A loop phenylalanine, held between the framework and CDR3 of a nanobody, is the most distinctive residue of this site on Protein STRICTOSIDINE SYNTHASE-LIKE 2 (SSL2) from Arabidopsis thaliana. All structures and outcomes described here are model predictions, and none is an experimental measurement.

Target sequence: EGPKHGGESMLTVQIPDFRLIPTTGALGPESFVFDFFGDGPYTGLSDGRIVKWLANESRWIDFAVTTSAREGCEGPHEHQRTEHVCGRPLGLAFDKSTGDLYIADAYMGLLKVGPTGGVATQVLPRELNEALRFTNSLDINPRTGVVYFTDSSSVYQRRNYIGAMMSGDKTGRLMKYDNTKQVTTLLSNLAFVNGVALSQNGDYLLVVETAMCRILRYWLNETSVKSQSHDNYEIFAEGLPGFPDNIKRSPRGGFWVGLNTKHSKLTKFAMSNAWLGRAALGLPVDWMKVHSVWARYNGNGMAVRLSEDSGVILEVFEGKNENKWISISEVEEKDGTLWVGSVNTPFAGMYKI

Starting nanobody (VHH, 122 residues): EVQLVESGGGLVQPGGSLRLSCAASGFTFDDYAMNWVRQAPGKGLEWVSEISGSGSDTSYPDSVKGRFTISRDNAKNTLYLQMNSLRPEDTAVYYCAKDSYSDSYWGYLDYRGQGTLVTVSS

Backbone model:
Amino acid sequence: EGPKHGGESMLTVQIPDFRLIPTTGALGPESFVFDFFGDGPYTGLSDGRIVKWLANESRWIDFAVTTSAREGCEGPHEHQRTEHVCGRPLGLAFDKSTGDLYIADAYMGLLKVGPTGGVATQVLPRELNEALRFTNSLDINPRTGVVYFTDSSSVYQRRNYIGAMMSGDKTGRLMKYDNTKQVTTLLSNLAFVNGVALSQNGDYLLVVETAMCRILRYWLNETSVKSQSHDNYEIFAEGLPGFPDNIKRSPRGGFWVGLNTKHSKLTKFAMSNAWLGRAALGLPVDWMKVHSVWARYNGNGMAVRLSEDSGVILEVFEGKNENKWISISEVEEKDGTLWVGSVNTPFAGMYKI
Amino acid sequence: EVQLVESGGGLVQPGGSLRLSCAASGFTFDDYAMNWVRQAPGKGLEWVSEISGSGSDTSYPDSVKGRFTISRDNAKNTLYLQMNSLRPEDTAVYYCAKDSYSDSYWGYLDYRGQGTLVTVSS
Repeated sequence: EGPKHGGESMLTVQIPDFRLIPTTGALGPESFVFDFFGDGPYTGLSDGRIVKWLANESRWIDFAVTTSAREGCEGPHEHQRTEHVCGRPLGLAFDKSTGDLYIADAYMGLLKVGPTGGVATQVLPRELNEALRFTNSLDINPRTGVVYFTDSSSVYQRRNYIGAMMSGDKTGRLMKYDNTKQVTTLLSNLAFVNGVALSQNGDYLLVVETAMCRILRYWLNETSVKSQSHDNYEIFAEGLPGFPDNIKRSPRGGFWVGLNTKHSKLTKFAMSNAWLGRAALGLPVDWMKVHSVWARYNGNGMAVRLSEDSGVILEVFEGKNENKWISISEVEEKDGTLWVGSVNTPFAGMYKI
Repeated sequence: EVQLVESGGGLVQPGGSLRLSCAASGFTFDDYAMNWVRQAPGKGLEWVSEISGSGSDTSYPDSVKGRFTISRDNAKNTLYLQMNSLRPEDTAVYYCAKDSYSDSYWGYLDYRGQGTLVTVSS
């Protein structure tokens, strides 16, 4: 009989030394996608580049950028200060029918770029795209081409994400964009909505609410015209041991979820009482730096694989300080290999199961 | 061992028709969605069509929709592509591809045959 926790993981798997793959010139390989021919992975970086791994050459090549103006974006500097100008690609997904790469860029909105790369262009009309304050994640149904994407907050941009975490903000939205070129809101009033993943059969979405440490299941009805506007969701998983980020299907079944930071009784209490968070935001304290220092000191990047049927934890990966994993944003599993991402490391991780 | 053997390519005039076949072995054929992909000279791979394991659902990109028809015979472990109204831009090596996951469209396309060359001469 395995260990028992009061709603938290029953299994812990210590992460062995990953092969660390530097992302030369930038930080934060936050998410990964392979194209439909198995090539890649592709990842977005802190300087607005999207790079592609050439496995046969063991190197990254530049594939795309999310803004055409590149002055001051690349090279050594504090990339966090320039993300809002240079772009910060967070979510990536390919459209099977065109080969186009769709991009959720935190500042530039929903973008796409052709299969040969280059400068990404806006998918949505300007006014709709500009309403996206913190575009975070997407997934695409490869049969229908429908794009599902998240806007983490209509109030707080990524550069102010601590506000989205601490203020009680519930302006996050889950939306879709289809081939009729219409944007439809599927869920609203979400607390720092983050990763989104379609189920294997395309019959539901899993949607991460980072600030609530939970994952919702939203049931899709692809055949019913009457289902487009009602809130048809349930809690899929809750009580997670950290703040969930991206969610990706595992080819072995279930879903991988990156957990940026473990949380404590104090953080759980603060997050459950929004007035405390708002009061703390009023103090003359750089809470983003406080969180950064705390995360480095505790050194506990973590990821879990959840059962698709029940949402229970099937596997746990936990990093240690000597592996320099401060946080884990995503695990992308392909062909017995785990690609491990982070918002702030100068490397990606690669581990063969 | 998964094997995919394509056939039926050849030289055809614009407006003509061809029917490609793919003999599959080494896996439970009707558990997997099957695909056609193509590679034009000097270009990358392009997805052409998909059919579900049962054969009940098909999909096509706009570039071939209405001209190409994918089908399968699960009793013979064979995949087909009927290509009509062929154009010079359809010139390519065509590959049969198995979805990497059982009866799912979320995997990558596993193409491993020699392919079959279709040339549409203008």

Residues are numbered sequentially along each chain, not by an antibody scheme. In the starting model, binder Val37, Leu45 and Leu109 surround that phenylalanine, target Phe37, while binder Trp47 and Glu50 meet target Lys96. In CDR3, Tyr105 lies against target Pro142, Arg143 and Asn201, Trp106 reaches a patch around target Leu198 and Arg249, and Tyr108 hydrogen-bonds to target Asp335. Each design is made from, and compared with, the best one so far, termed the parent sequence.

P88A is predicted to leave the interaction with the target essentially unchanged. Neither proline nor alanine makes a steady target contact from this framework position, and the mutation is not kept.

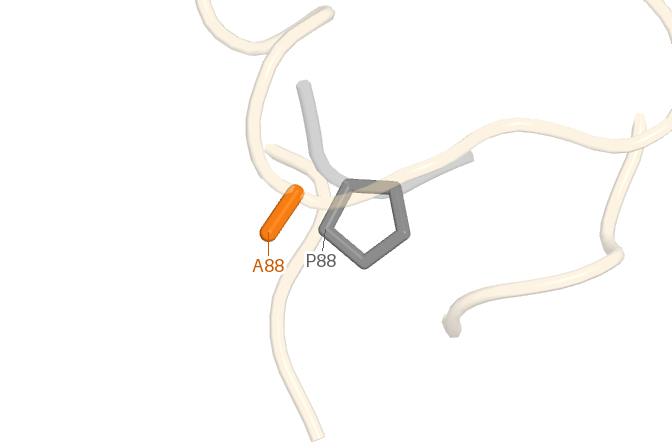
P88A, with the old side chain in gray and the new one in orange; target residues, blue in close-ups, are too distant to be drawn here. In every panel, a dashed line is a polar contact in that particular model; the text follows the consensus of the predictions, so the two can differ.

The predicted effect of N35Y/D57W on binding is strongly negative. In the parent sequence, CDR1 Asn35 only grazes target Lys96, and CDR2 Asp57 only grazes target Arg143. With both replaced by aromatics, the binder cannot be placed reliably. The rings may be too bulky here, although neither mutation is tested alone. Both are discarded.

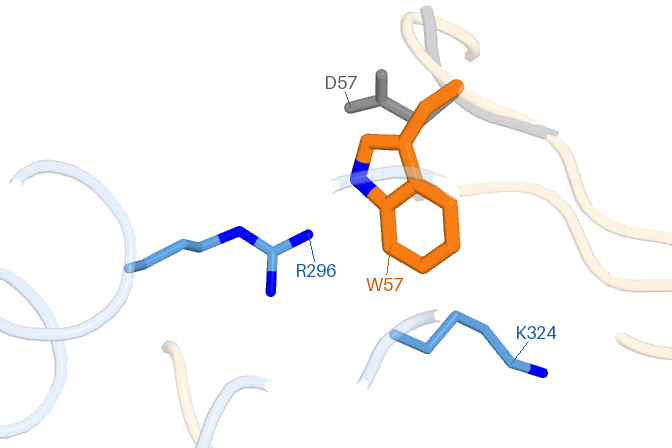
D57W near target Arg296 and Lys324, with the parent binder superimposed on the new pose.

The S59Y variant is expected to bind the target better. Ser59 in CDR2 has no stable partner, whereas the tyrosine rests against target Arg143. Aromatic rings pair well with the flat guanidinium group and aliphatic stem of arginine, and the added contact plausibly explains the gain. This design becomes the parent sequence.

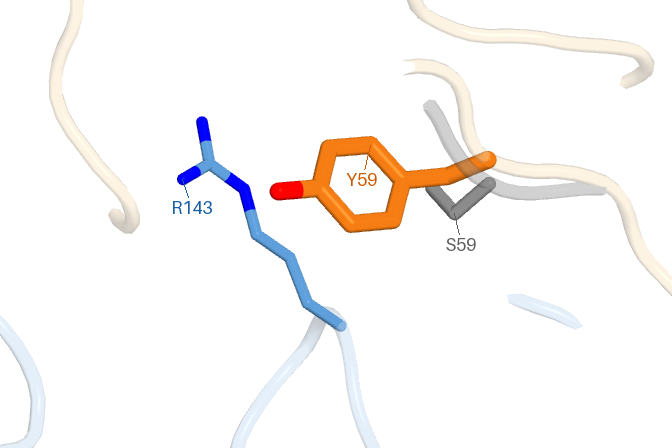
S59Y beside target Arg143.

Computationally, the binder carrying Y59E/Y105S/W106M/Y108R binds far less favorably than the parent sequence. The mutations remove the CDR2 ring that meets target Arg143 and the CDR3 rings that cover target Pro142, Leu198, Asn201 and Lys334, and no dependable binding mode remains. Lost aromatic surface and new charges may both contribute, so no single mutation can be blamed. None is kept.

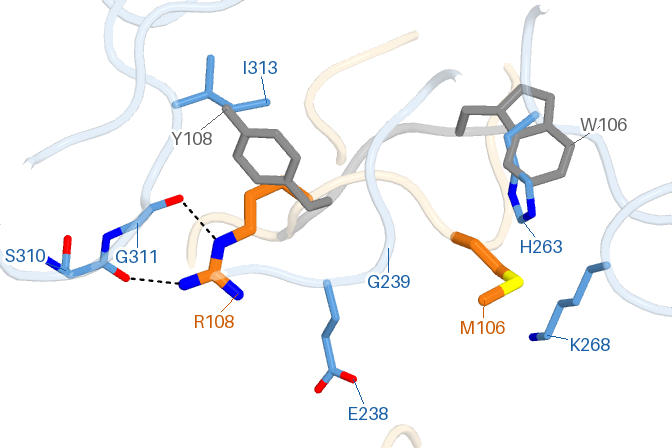
W106M and Y108R, with the parent binder superimposed on the new pose and target residues including Glu238, His263, Lys268 and Ile313.

S56G/Y59T/L109M/Y111V is predicted to be beneficial relative to the parent sequence. In CDR3, Met109 preserves the leucine's main-chain hydrogen bond with target Phe36 and its contact with target Phe37, and also lies against target Phe36 and Lys96. A flexible, unbranched side chain may fit this surface more closely, although its share of the gain is not isolated. Nearby, binder Val111 brushes target Phe37, where the tyrosine had no steady contact. In CDR2, Thr59 still meets target Arg143, and position 56 remains without a partner. All four mutations are carried forward.

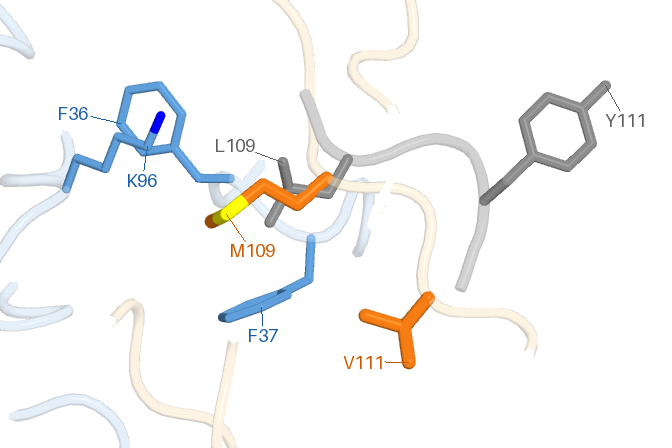
L109M and Y111V with target Phe36, Phe37 and Lys96.

D99E/S104T leaves the modelled strength of the interaction about where it was. In CDR3, Glu99 forms a salt bridge with target Lys96 that the shorter aspartate does not make, and Thr104 turns a marginal contact with target Gln200 into a hydrogen bond to its backbone. However, binder Met109 loses target Lys96, and binder Tyr108 loses its packing against target Phe37 and Asp335. Gains and losses may cancel, and the parent sequence stands.

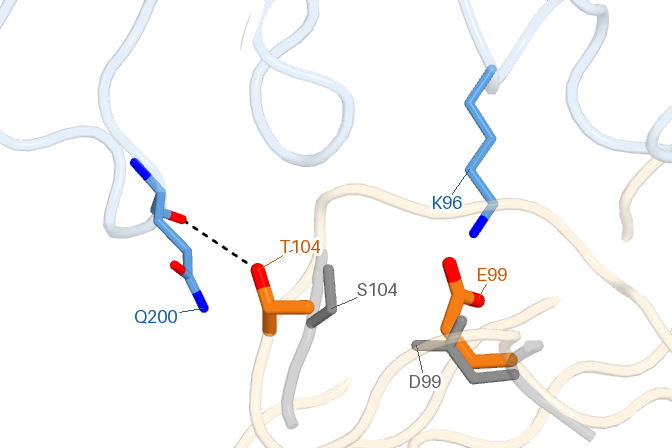
D99E and S104T with target Lys96 and Gln200.

The computed effect of Y105S/W106S/Y108S on binding is probably negative. Binder Ser105 only skims the region of target Arg143, against which the tyrosine lay. Ser106 hydrogen-bonds to target Arg249 but gives up the tryptophan's contacts with target Ile140, Pro142 and Leu198. Ser108 still touches target Phe37 and hydrogen-bonds to target Lys334 instead of Asp335. The new polar contacts seem not to replace the surface buried by the CDR3 rings, and the design is set aside.

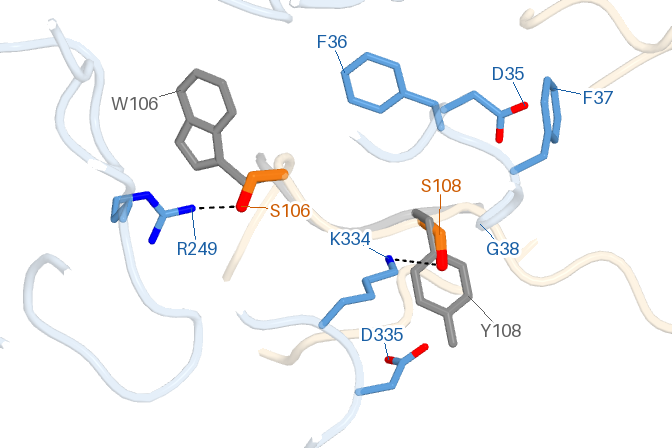
W106S and Y108S with target residues including Phe36, Phe37, Arg249, Lys334 and Asp335.

The S102D/D103S variant is predicted to bind the target worse. Neither CDR3 position steadily touches the target before or after the exchange, so the effect is presumably indirect, perhaps through loop shape. Binder Tyr105 loses target Asn201, and binder Tyr108 loses target Phe37 and its hydrogen bond to target Asp335. A new salt bridge from binder Asp57 to target Arg143 apparently does not compensate. The parent sequence is retained.

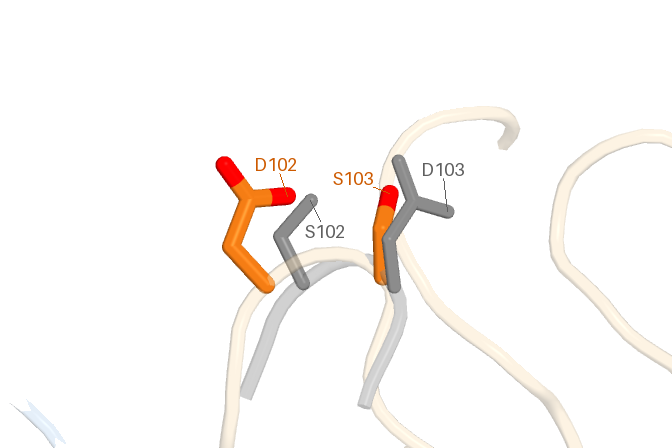
S102D and D103S, with no target residue near enough to be drawn.

In the calculation, the binder carrying D99E/S104T/M109F compares very unfavorably with the parent sequence. The methionine had fitted against target Phe36, Phe37 and Lys96, whereas the new design has no well-defined position on the target. Because D99E/S104T alone is neutral on the same parent sequence, the loss points to M109F, at least in this combination. A rigid ring probably cannot fit a space that accepts leucine or methionine. The design is dropped.

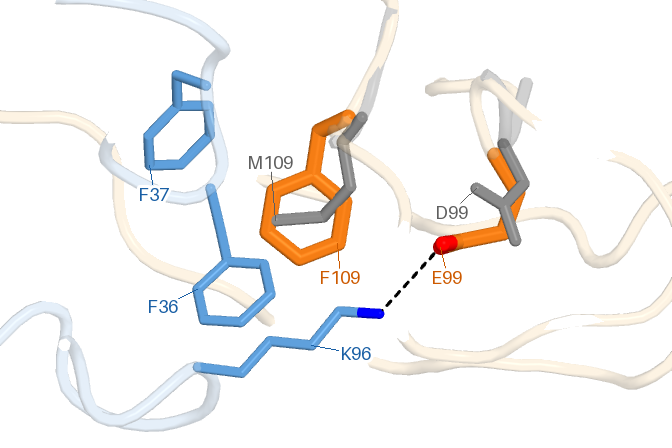
M109F and D99E with target Phe36, Phe37 and Lys96.

D30S/Y32H/A33W/D99E/S104T is expected to be slightly beneficial for binding. In CDR1, Trp33 leans on target Arg143, which the alanine did not steadily reach, while positions 30 and 32 stay out of contact. Unlike the aspartate, binder Glu99 forms salt bridges with target Lys96 and Arg143. Binder Thr104, like the serine, only grazes target Gln200. Against these gains, binder Trp106 and Tyr108 lose hydrogen bonds to target Gln200 and Asp335, respectively. Fuller engagement of the basic residues may help, but no one mutation can be credited. This design becomes the parent sequence.

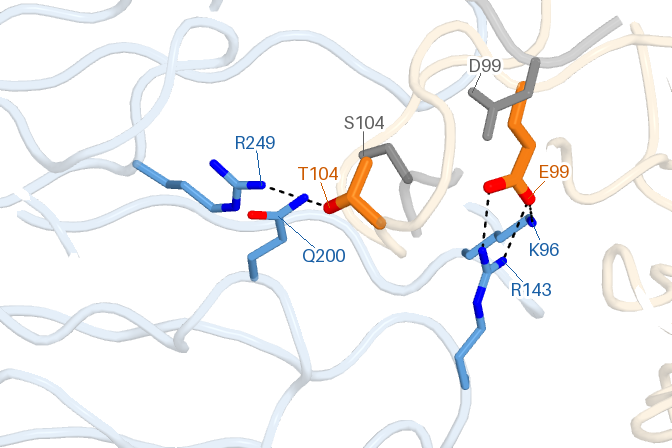
D99E and S104T with target Lys96, Arg143, Gln200 and Arg249.

E50M/Y108L is predicted to weaken the interaction greatly. Methionine cannot make the salt bridges that CDR2 Glu50 forms with target Lys96 and Arg143. Leucine removes the CDR3 ring that lies against target Phe34, Phe36, Gly38 and Lys334. The model no longer settles on a reliable complex, and either loss could be responsible. Neither mutation is kept.

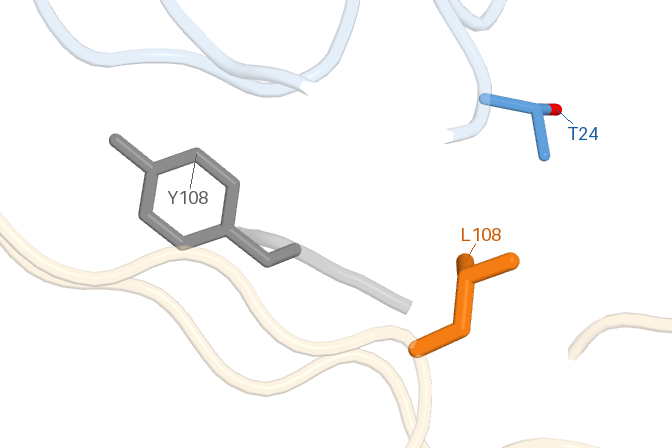
Y108L near target Thr24, with the parent binder superimposed on the new pose.

The modelled effect of W33A on binding is neutral. The CDR1 contact with target Arg143 disappears, as do the salt bridges of binder Glu99. Meanwhile, binder Thr59 meets that arginine, and binder Tyr101 hydrogen-bonds to target Asp335. The tryptophan thus appears dispensable, perhaps because other contacts substitute for it. The parent sequence keeps Trp33.

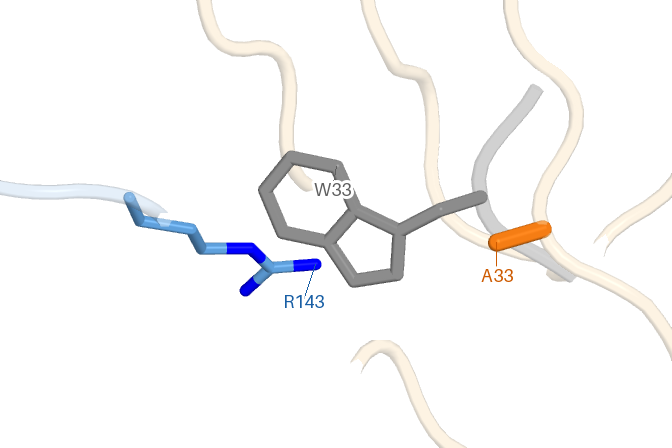
W33A beside target Arg143.

The H32Y/Y105F variant is expected to bind the target about as well as the parent sequence. CDR1 position 32 has no stable contact with either side chain. Binder Phe105 lacks the hydroxyl but covers the same target loops, Asn141 to Arg143 and Gln200 to Gly202, and extends to target Leu198 and Ser199. Its backbone also hydrogen-bonds to target Arg143 and Gln200, while binder Trp106 gives up target Leu198. The contacts seem merely redistributed, and the mutations are not adopted.

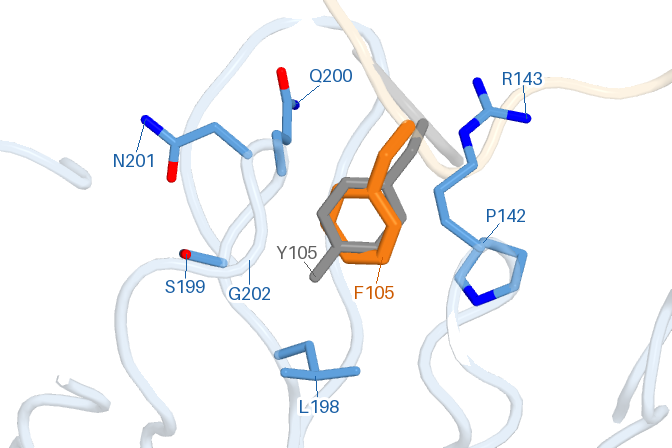
Y105F with target Pro142, Arg143 and Leu198 through Gly202.

Computationally, the binder carrying Y105F alone binds far less favorably than the parent sequence. The phenylalanine touches the same target residues as the tyrosine and adds a backbone hydrogen bond to target Arg143, so the contacts do not explain the result. Nor is the missing hydroxyl a sufficient reason, since the mutation is tolerated alongside H32Y. Binder Tyr105 is retained.

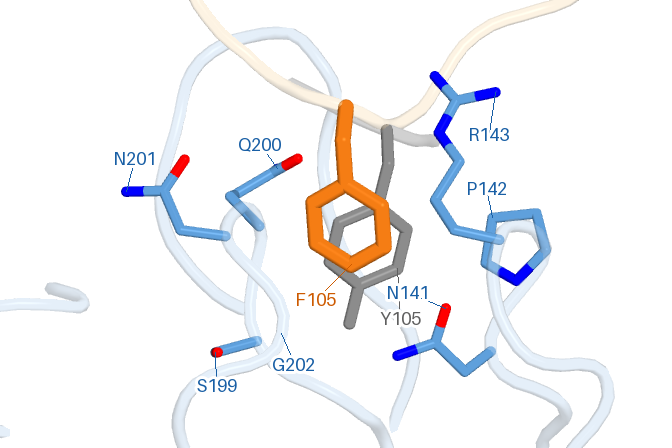
Y105F with target Asn141 through Arg143 and Ser199 through Gly202.

D31S/W33A/Y105F is predicted to be neutral relative to the parent sequence. In CDR1, position 31 remains without a steady partner, and Ala33 keeps only a trace of the tryptophan's contact with target Arg143. Binder Phe105 covers a smaller patch, comprising target Pro142, Arg143 and Asn201. As with W33A alone, binder Glu99 loses its salt bridges while binder Thr59 and Tyr101 gain contacts. The cost of Y105F therefore seems to depend on context, and the parent sequence is unchanged.

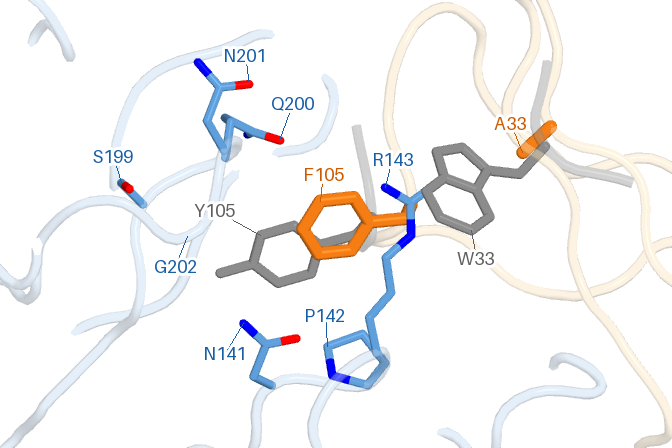
Y105F and W33A with target Asn141 through Arg143 and Ser199 through Gly202.

The best design overall carries D30S/Y32H/A33W/S56G/S59T/D99E/S104T/L109M/Y111V. It is predicted to bind far better than the starting nanobody, and its interface is modelled with confidence.

Final sequence: EVQLVESGGGLVQPGGSLRLSCAASGFTFSDHWMNWVRQAPGKGLEWVSEISGSGGDTTYPDSVKGRFTISRDNAKNTLYLQMNSLRPEDTAVYYCAKESYSDTYWGYMDVRGQGTLVTVSS

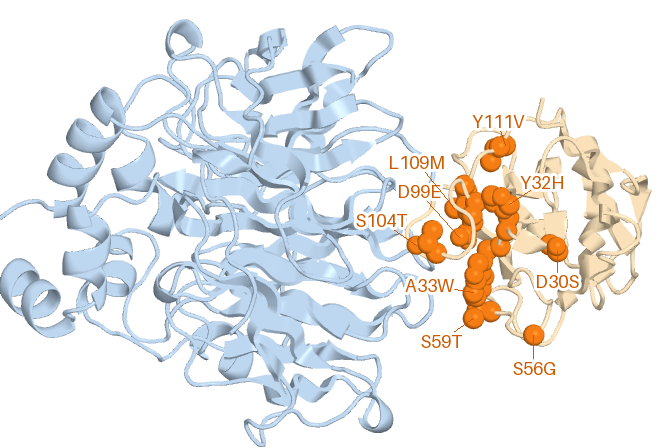
The whole final complex, with the target in pale blue, the binder in pale orange and the side chains that differ from the start as orange spheres.

The predictions favor a binder that encloses target Phe37 with aliphatic side chains, namely framework Val37 and Leu45 and a methionine or leucine at position 109, whose backbone pairs with target Phe36. They favor acidic residues facing target Lys96 and Arg143, with binder Glu50 present in every improved design and Glu99 an addition whose salt bridges appear dispensable. Some packing against target Arg143, from binder position 59 or 33, also seems useful, and framework Trp47 covers target Lys96 and Ser97. In CDR3 they favor aromatics, although these are tested mostly in groups: Tyr105 across the target loops bearing Pro142 and Asn201, Trp106 against target Leu198 and Arg249, and Tyr108 between target Phe36 and Lys334.

The predictions argue against phenylalanine at binder position 109, large aromatics at 35 and 57 together, exchanging Ser102 and Asp103, stripping the rings from 105, 106 and 108, and replacing Glu50 and Tyr108 together with aliphatic residues. At binder position 105, tyrosine is a safer choice than phenylalanine.